# Mutations in a minibinder against dihydrofolate reductase

The target was dihydrofolate reductase from Staphylococcaceae.

Target sequence: MGEIVAYLAMSIDGYIATDNHGVQWLEEVVGEGDNGYSEFYKTIETVVMGNRTYKWFEDNMDAYPYTDKNSYVFTRNHNIKHDDHVTFVNDDIDEFIISLKRHSTGDIWIVGGGEIVTHFMKQNLIDKYIITISPHILGTGIPLIVPGTYHKQLKLIDTQVYNQFVQVIYAK

Starting binder sequence: MSEKEKLFKFLKEKVGLTESDISFLKAFLSDKELERLAEIIKKSKDLEKVKEIIKEKKSGGFKDPGSVFLLQSILRKLEKAEKQ

Here is the predicted structure of the unmutated complex.
Amino acid sequence: MGEIVAYLAMSIDGYIATDNHGVQWLEEVVGEGDNGYSEFYKTIETVVMGNRTYKWFEDNMDAYPYTDKNSYVFTRNHNIKHDDHVTFVNDDIDEFIISLKRHSTGDIWIVGGGEIVTHFMKQNLIDKYIITISPHILGTGIPLIVPGTYHKQLKLIDTQVYNQFVQVIYAK
Amino acid sequence: MSEKEKLFKFLKEKVGLTESDISFLKAFLSDKELERLAEIIKKSKDLEKVKEIIKEKKSGGFKDPGSVFLLQSILRKLEKAEKQ
Repeated sequence: MGEIVAYLAMSIDGYIATDNHGVQWLEEVVGEGDNGYSEFYKTIETVVMGNRTYKWFEDNMDAYPYTDKNSYVFTRNHNIKHDDHVTFVNDDIDEFIISLKRHSTGDIWIVGGGEIVTHFMKQNLIDKYIITISPHILGTGIPLIVPGTYHKQLKLIDTQVYNQFVQVIYAK
Repeated sequence: MSEKEKLFKFLKEKVGLTESDISFLKAFLSDKELERLAEIIKKSKDLEKVKEIIKEKKSGGFKDPGSVFLLQSILRKLEKAEKQ
């Protein structure tokens, strides 16, 4: 049975993007390799994302990038178009991802962003948080978790150092 | 073998790109841009120019850190191969 995984990078002060949704600051870290991304990607059977993230790919790339994975886009809109690479889901997304996990042998990656991650965190549906901490202080930006009245304790599973990044893996 | 297939073979064998790297490039670059890269490799194997074309494309930003890490890894592989 697969795990539901959040895989994200953040500044040391907790932001995953600048206020204008940019992640170019991650490019400033010099080094070699891909900070473990290719090994992570091999564990993934399914990607899920919010409609804003899907629209970004549609607007900024010539083709959908995760063609070797099962792909679902969570939307509140009625399904108004077809895409051969993704399935749109506008019903109970909690029931959907629980059923998906039960039938999956590989992991399910929540690609982002913060609203979807926060939603599944609140529902206690994220099994594993893989967070790559960048050597940056951004001061402001898009937070990893939308601010609110939650309090959850996680278990440390592993840490890795990649160049000047520190990756932490926490389980629920 | 098409010119794009020759490009991808060269990038895998001489630059060390993985299949994941190639899949990302196919999604990130248009067919016209891939054909342009194929011509550069066919004529000159000028990896600095290949690198510049890829860099120019990324002006919109990325939504996920994996794409950023993968693109940076690709660019670093190109730079390393150029110096050899």

Nothing was measured in a laboratory; every structure and every effect was a computed prediction.

## L to E at position 29 and Q to E at position 72

The starting binder was the first parent sequence, meaning the best design so far. Its loop residue L29 grazed target D62, while Q72, in helix 5, lay against target E27 and hydrogen-bonded to its backbone. Changing both to glutamate appeared to impair predicted binding severely.

The mutant could not be placed reliably on the target. Both mutations put negative charge near acidic target residues, so repulsion was a plausible cause.

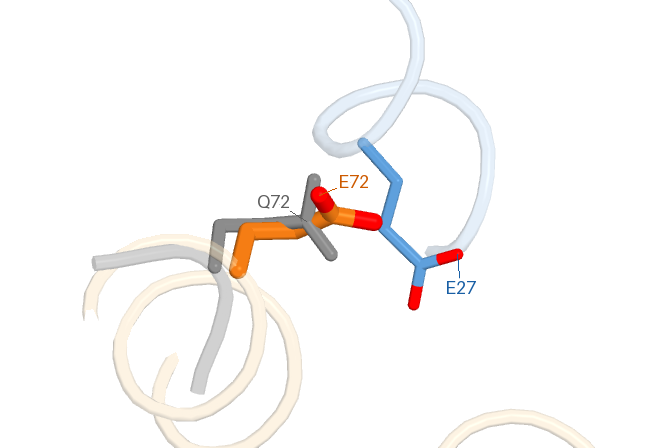
Q to E at position 72 beside target E27, with the mutant laid onto the parent's pose (old side chain gray, new one orange, target residues blue). The close-ups each come from a single predicted structure, whose polar contacts are dashed; the text goes by what most predictions agree on, which may be fewer bonds.

## L to V at position 29 and F to L at position 69

Binder L29 had only marginal contact, but F69, in helix 5, rested against target D34, N35, T132 and F165. The change to two smaller side chains was predicted to hurt binding badly.

No dependable bound structure emerged. Leucine may have failed to fill the aromatic ring's space, although the valine could also have contributed.

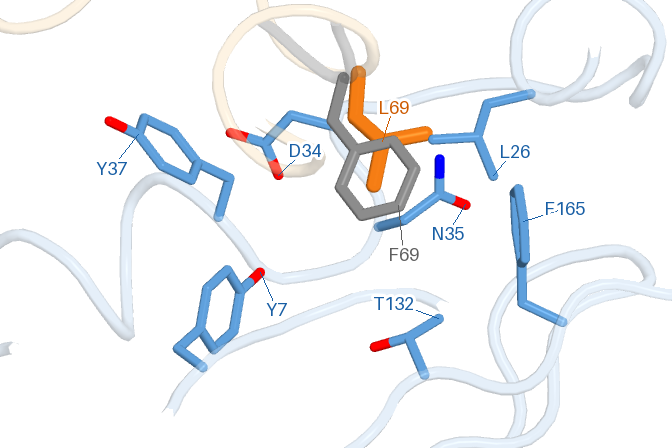
F to L at position 69, with target D34, N35, T132 and F165.

## A to N at position 27 and R to Q at position 76

Binder A27, in helix 2, touched target P65 and made backbone hydrogen bonds with target D62 and A63. Binder R76, in helix 5, hydrogen-bonded to the target backbone at G31 and G33. The mutant roughly matched the parent sequence in predicted binding and was not kept.

N27 hydrogen-bonded to target T67 and the backbone of target P65, while Q76 retained the bond to G31. One set of polar contacts had apparently replaced another of similar value.

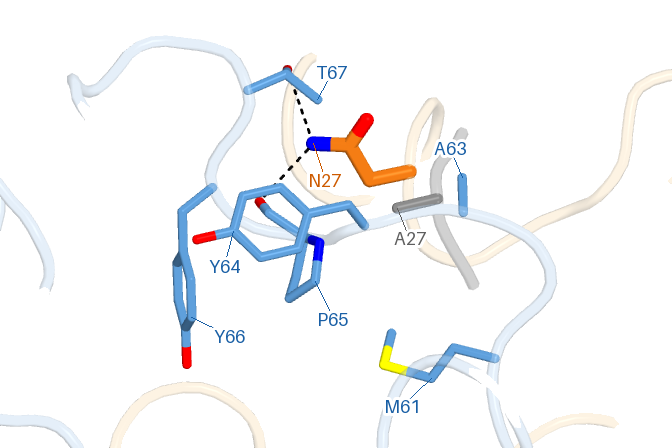
A to N at position 27, with target A63, P65 and T67.

## F to M at position 62 and K to L at position 63

The binder's loop residues F62 and K63 both leaned on target W56. With methionine and leucine in their places, predicted binding stayed about level, and the parent sequence was retained.

M62 reached target H21, R52, T53 and W56, and L63 stayed on W56. Both new side chains could offer nonpolar surface to the tryptophan, which may explain why they were tolerated.

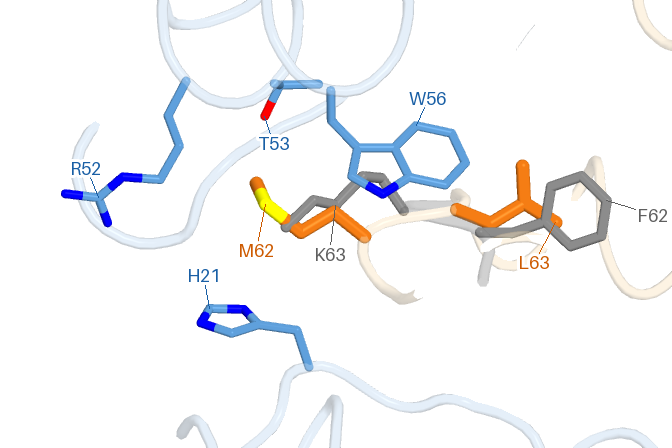
F to M at position 62 and K to L at position 63, with the parent laid onto the mutant's pose near target H21, R52, T53 and W56.

## K to L at position 58 and L to E at position 70

The binder's loop residue K58 formed a salt bridge with target E27, and L70, in helix 5, sat against target Y37. The two mutations appeared to impair binding in the prediction.

The mutant's placement was uncertain. Losing a charge pair and setting a carboxylate against an aromatic surface were both possible costs.

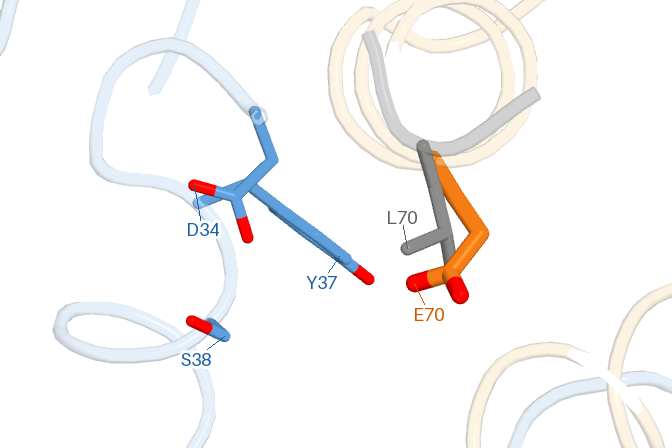
L to E at position 70, with target D34, Y37 and S38.

## F to V at position 24 and L to I at position 29

Binder F24, in helix 2, contacted target M61, and binder L29 brushed target D62. The change to valine and isoleucine hurt predicted binding.

V24 had no consistent partner, I29 still only brushed D62, and binder S30 gained contact with that aspartate. Valine was probably too short to reach M61, though its effect was not isolated.

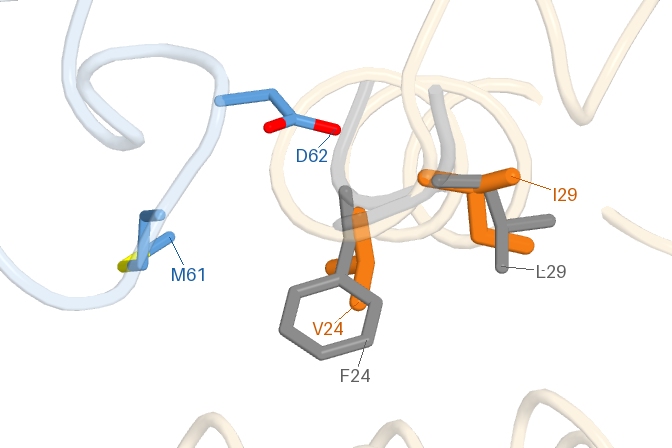
F to V at position 24 and L to I at position 29, with target M61 and D62.

## A to G at position 27 and K to F at position 63

Binder A27 hydrogen-bonded to the target backbone at D62 and A63, while binder K63 lay on target W56. The binder carrying glycine and phenylalanine outperformed the parent sequence in predicted binding, and both mutations were carried forward.

F63 nestled among target W56, F57, M61 and P65, whereas G27 lost the backbone bonds and kept only light contacts. Elsewhere, binder F62 met target V23, and binder K80 formed a salt bridge with target E32. The ring's fit in a hydrophobic patch was a likely benefit, although glycine may have helped the binder settle.

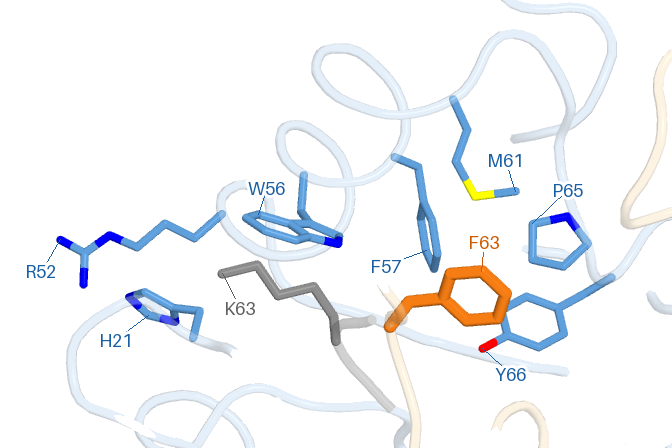
K to F at position 63, with target W56, F57, M61 and P65.

## S to M at position 67 and K to R at position 80

In binder helix 5, S67 scarcely reached target Y37, and K80 paired with target E32. Given methionine and arginine at these positions, predicted binding rose, and this mutant became the parent sequence.

M67 lay against target M61 and P65, and R80 preserved the salt bridge. Binder F62 shifted from target V23 to I16, A17 and H21, binder F63 left target M61, and binder K58 lost its bridge to target E27. Methionine plausibly covered nonpolar surface beyond serine's reach, but arginine may have shared the credit.

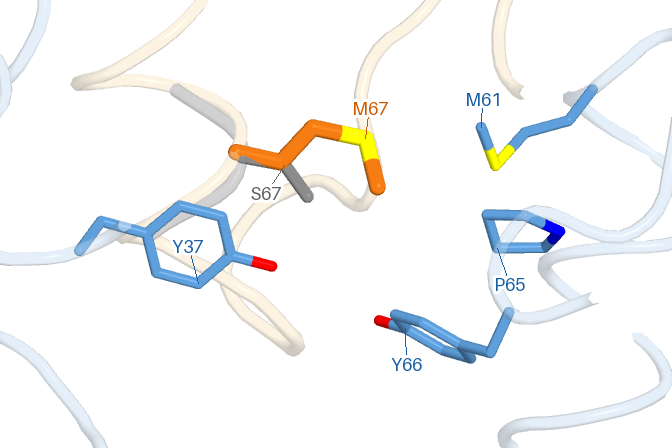
S to M at position 67, with target Y37, M61, P65 and Y66.

## K to H at position 58 and R to N at position 80

Binder K58 now touched target N60, while binder R80 bridged to target E32. Substituting histidine and asparagine appeared to impair predicted binding greatly.

H58 hydrogen-bonded to target E27, but N80 found no stable contact, and binder D64 lost its packing against target Y37. Removing two positive charges probably made the binder a poorer match for this acidic region.

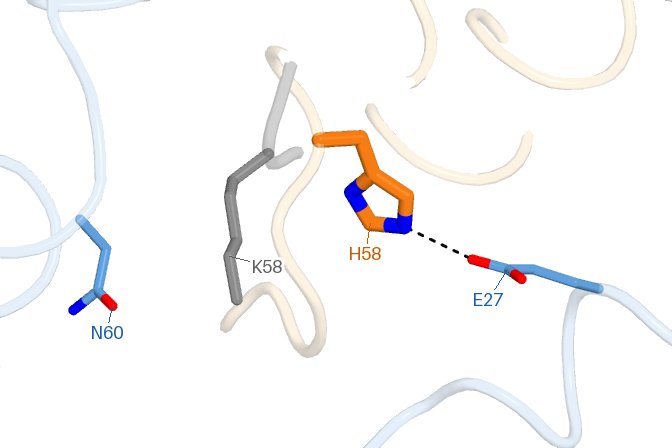
K to H at position 58, with target E27 and N60.

## K to F at position 58 and S to H at position 73

Binder K58 contacted target N60, and S73, in helix 5, sat close against target G33 and D34. The change to two ring-bearing side chains was predicted to hurt binding.

F58 rested on target E27, while H73 kept serine's contacts and added a hydrogen bond to the G33 backbone. These contacts did not explain the decline, though the lost positive charge may have mattered.

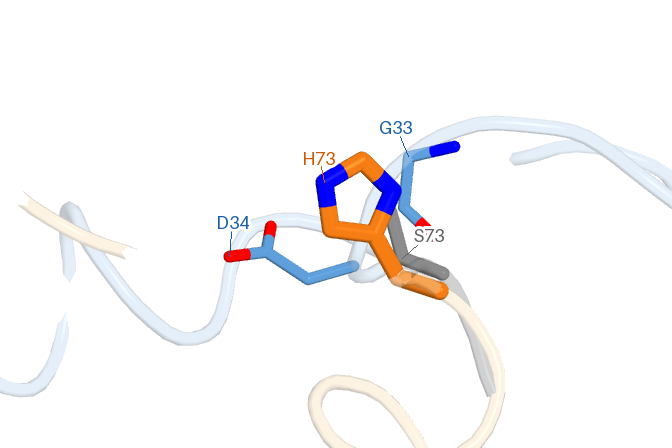
S to H at position 73, with target G33 and D34.

## V to F at position 68 and L to N at position 70

In binder helix 5, V68 skimmed target V23, L26 and E27, and L70 pressed against target D34 and Y37. The mutant fell far short of the parent sequence in predicted binding.

F68 contacted E27, and N70 kept only Y37. A bulky ring beside a carboxylate and a polar amide in place of leucine were both plausible mismatches.

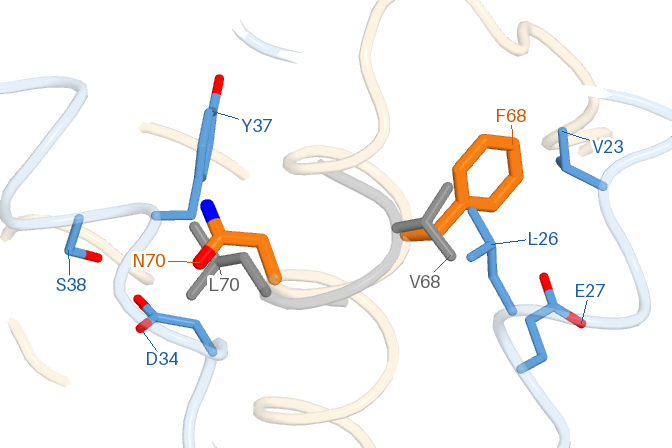
V to F at position 68 and L to N at position 70, with target L26, E27, D34 and Y37.

## E to I at position 33 and L to I at position 70

Binder E33, in helix 3, held its negative charge near target D62, while binder L70 lay against target D34 and Y37. With isoleucine at both positions, predicted binding rose sharply, and the mutant became the parent sequence.

I70 kept the same partners, and I33 merely grazed D62. That aspartate now made hydrogen bonds with binder S30, while its salt bridge with binder K57 gave way to simple packing. Relief of charge repulsion seemed the likeliest explanation, although a better fit at position 70 could not be excluded.

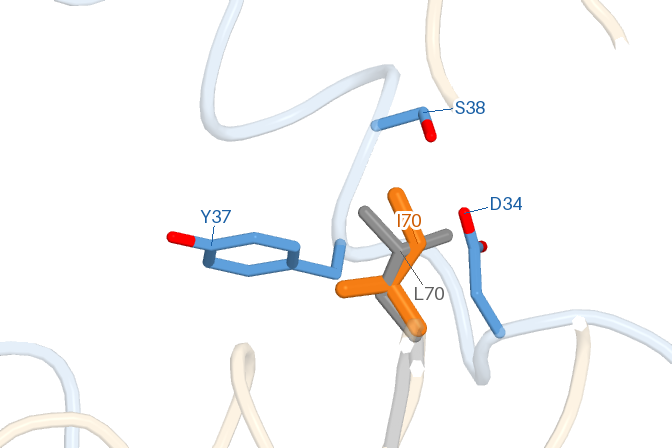
L to I at position 70, with target D34, Y37 and S38.

## K to N at position 57 and Q to E at position 72

The binder's loop residue K57 rested on target D62, and binder Q72 on target E27. Mutation to asparagine and glutamate appeared to impair modelled binding.

N57 hardly reached D62, and E72 remained against the like-charged E27. Binder R76 traded a hydrogen bond to the target backbone at V29 for one at G33. Both mutations made the binder more negative beside target carboxylates, suggesting an electrostatic penalty.

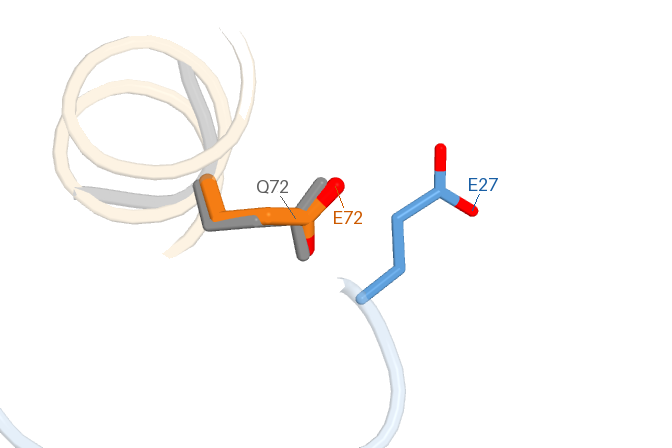
Q to E at position 72, with target E27.

## F to L at position 62 and S to R at position 73

Binder F62 contacted target A17 and H21, and binder S73 contacted target G33 and D34. The change to leucine and arginine hurt predicted binding severely.

Both positions kept their partners, L62 added target I16, and R73 formed a salt bridge with D34. Among other shifts, however, binder F69 lost target T132, and binder S30 lost a hydrogen bond to target D62. Arginine's bulk may have displaced the helix, but the local contacts gave no clear cause.

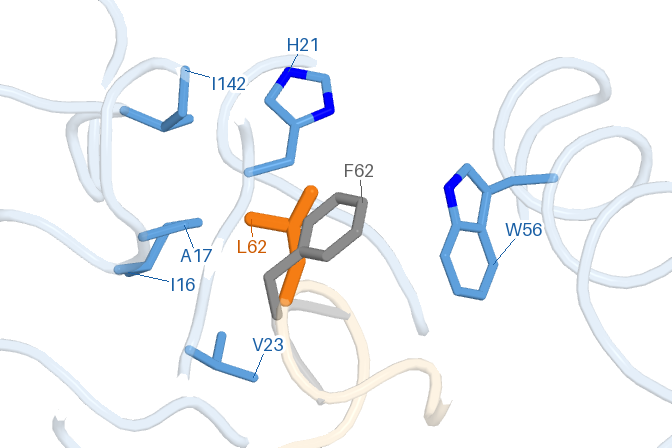
F to L at position 62, with target I16, A17 and H21.

## G to I at position 27 and F to I at position 28

In binder helix 2, G27 lightly touched target A63, Y64, P65 and T67, and F28 lay on target M61. The binder carrying isoleucine at both sites was predicted to underperform the parent sequence by a wide margin.

I27 settled against target P65, but I28 lost M61 and only brushed target D62, to which binder S30 lost a hydrogen bond. Missing aromatic packing, or crowding by adjacent branched side chains, may have been responsible.

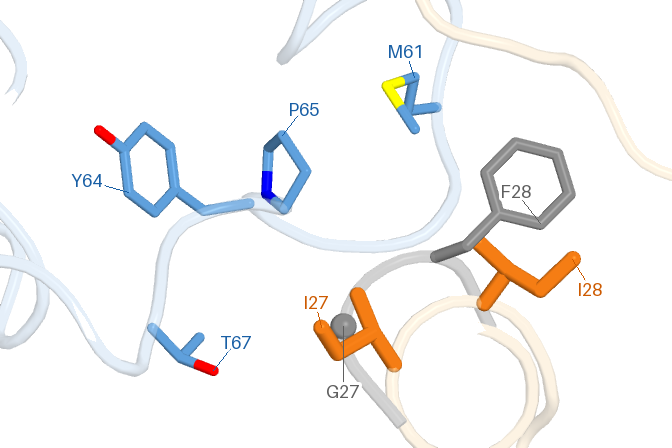
G to I at position 27 and F to I at position 28, with target M61, Y64, P65 and T67.

## S to W at position 30 and F to P at position 63

The binder's loop residue S30 hydrogen-bonded to target D62, and binder F63 fitted against target T53, W56, F57 and G112. Given tryptophan and proline there, predicted binding dropped steeply.

W30 spread over target N60, M61 and D62 without serine's hydrogen bonds, and P63 lost G112. Binder K57, K58 and F62 also lost contacts, though new hydrogen bonds formed elsewhere. Proline may have distorted its loop, while tryptophan probably suited the aspartate less well than a small hydroxyl did.

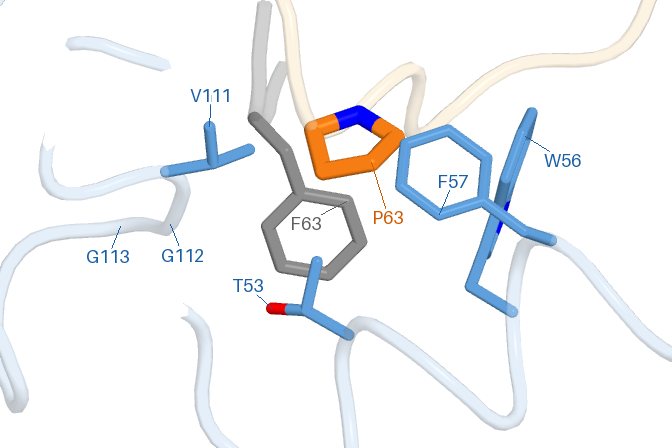
F to P at position 63, with target T53, W56, F57 and G112.

## G to P at position 61 and F to A at position 63

The binder's loop residue G61 just reached target V23, while binder F63 occupied the patch around target W56 and F57. Introducing proline and alanine appeared to impair computed binding.

A63 touched only target V111 and G112, and P61 took over W56 and F57. Among further rearrangements, binder S30 lost its hydrogen bonds to target D62. Proline seemed to compensate only partly for the missing ring.

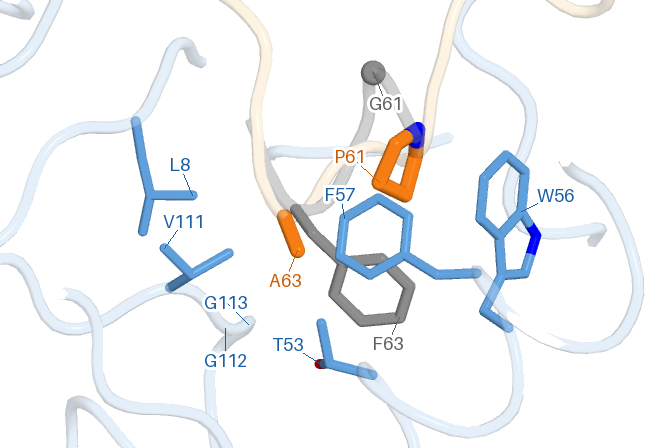
G to P at position 61 and F to A at position 63, with target W56, F57, V111 and G112.

## The resulting design and the target's preferences

The best design combined A to G at position 27, E to I at position 33, K to F at position 63, S to M at position 67, L to I at position 70 and K to R at position 80. Its interface was modelled with confidence, and its predicted binding far exceeded that of the starting binder.

Final binder sequence: MSEKEKLFKFLKEKVGLTESDISFLKGFLSDKILERLAEIIKKSKDLEKVKEIIKEKKSGGFFDPGMVFILQSILRKLERAEKQ

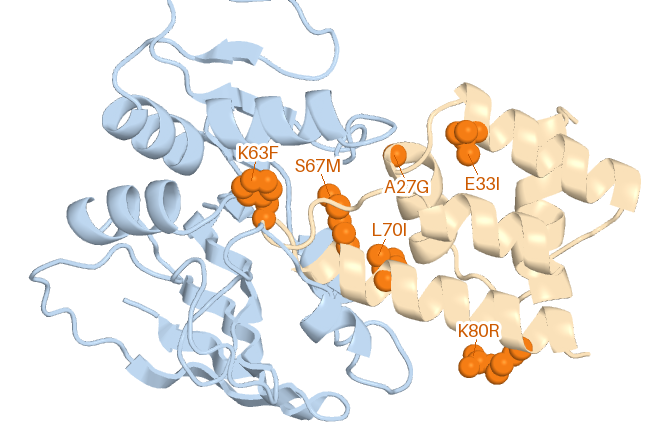
The final complex, with the target pale blue, the binder pale orange and the side chains that differ from the start as orange spheres.

Because mutations came in pairs, preferences at single positions remained inferences. The predictions favored a hydrophobic interface built on binder helix 5 and the preceding loop: aromatic F63 against target W56 and F57, long M67 against target M61, aromatic F69 against target T132 and F165, and aliphatic I70 against target Y37. Binder F28 added a ring on target M61, and binder position 62 tolerated phenylalanine or methionine. Binder D64, hydrogen-bonded to target Y37 and Y66, and binder P65, against target Y7, L8 and A9, were never varied.

Around this center, the predictions favored residues compatible with the target's acidic groups: binder S30 and an uncharged position 33 near target D62, neutral Q72 beside target E27, and positive R80 opposite target E32, with lysines retained at binder positions 57 and 58. They disfavored mutants with acidic residues at binder positions 29, 70 or 72, bulky ones at 30, 68 or 73, or smaller replacements for the rings at 24, 28, 63 and 69.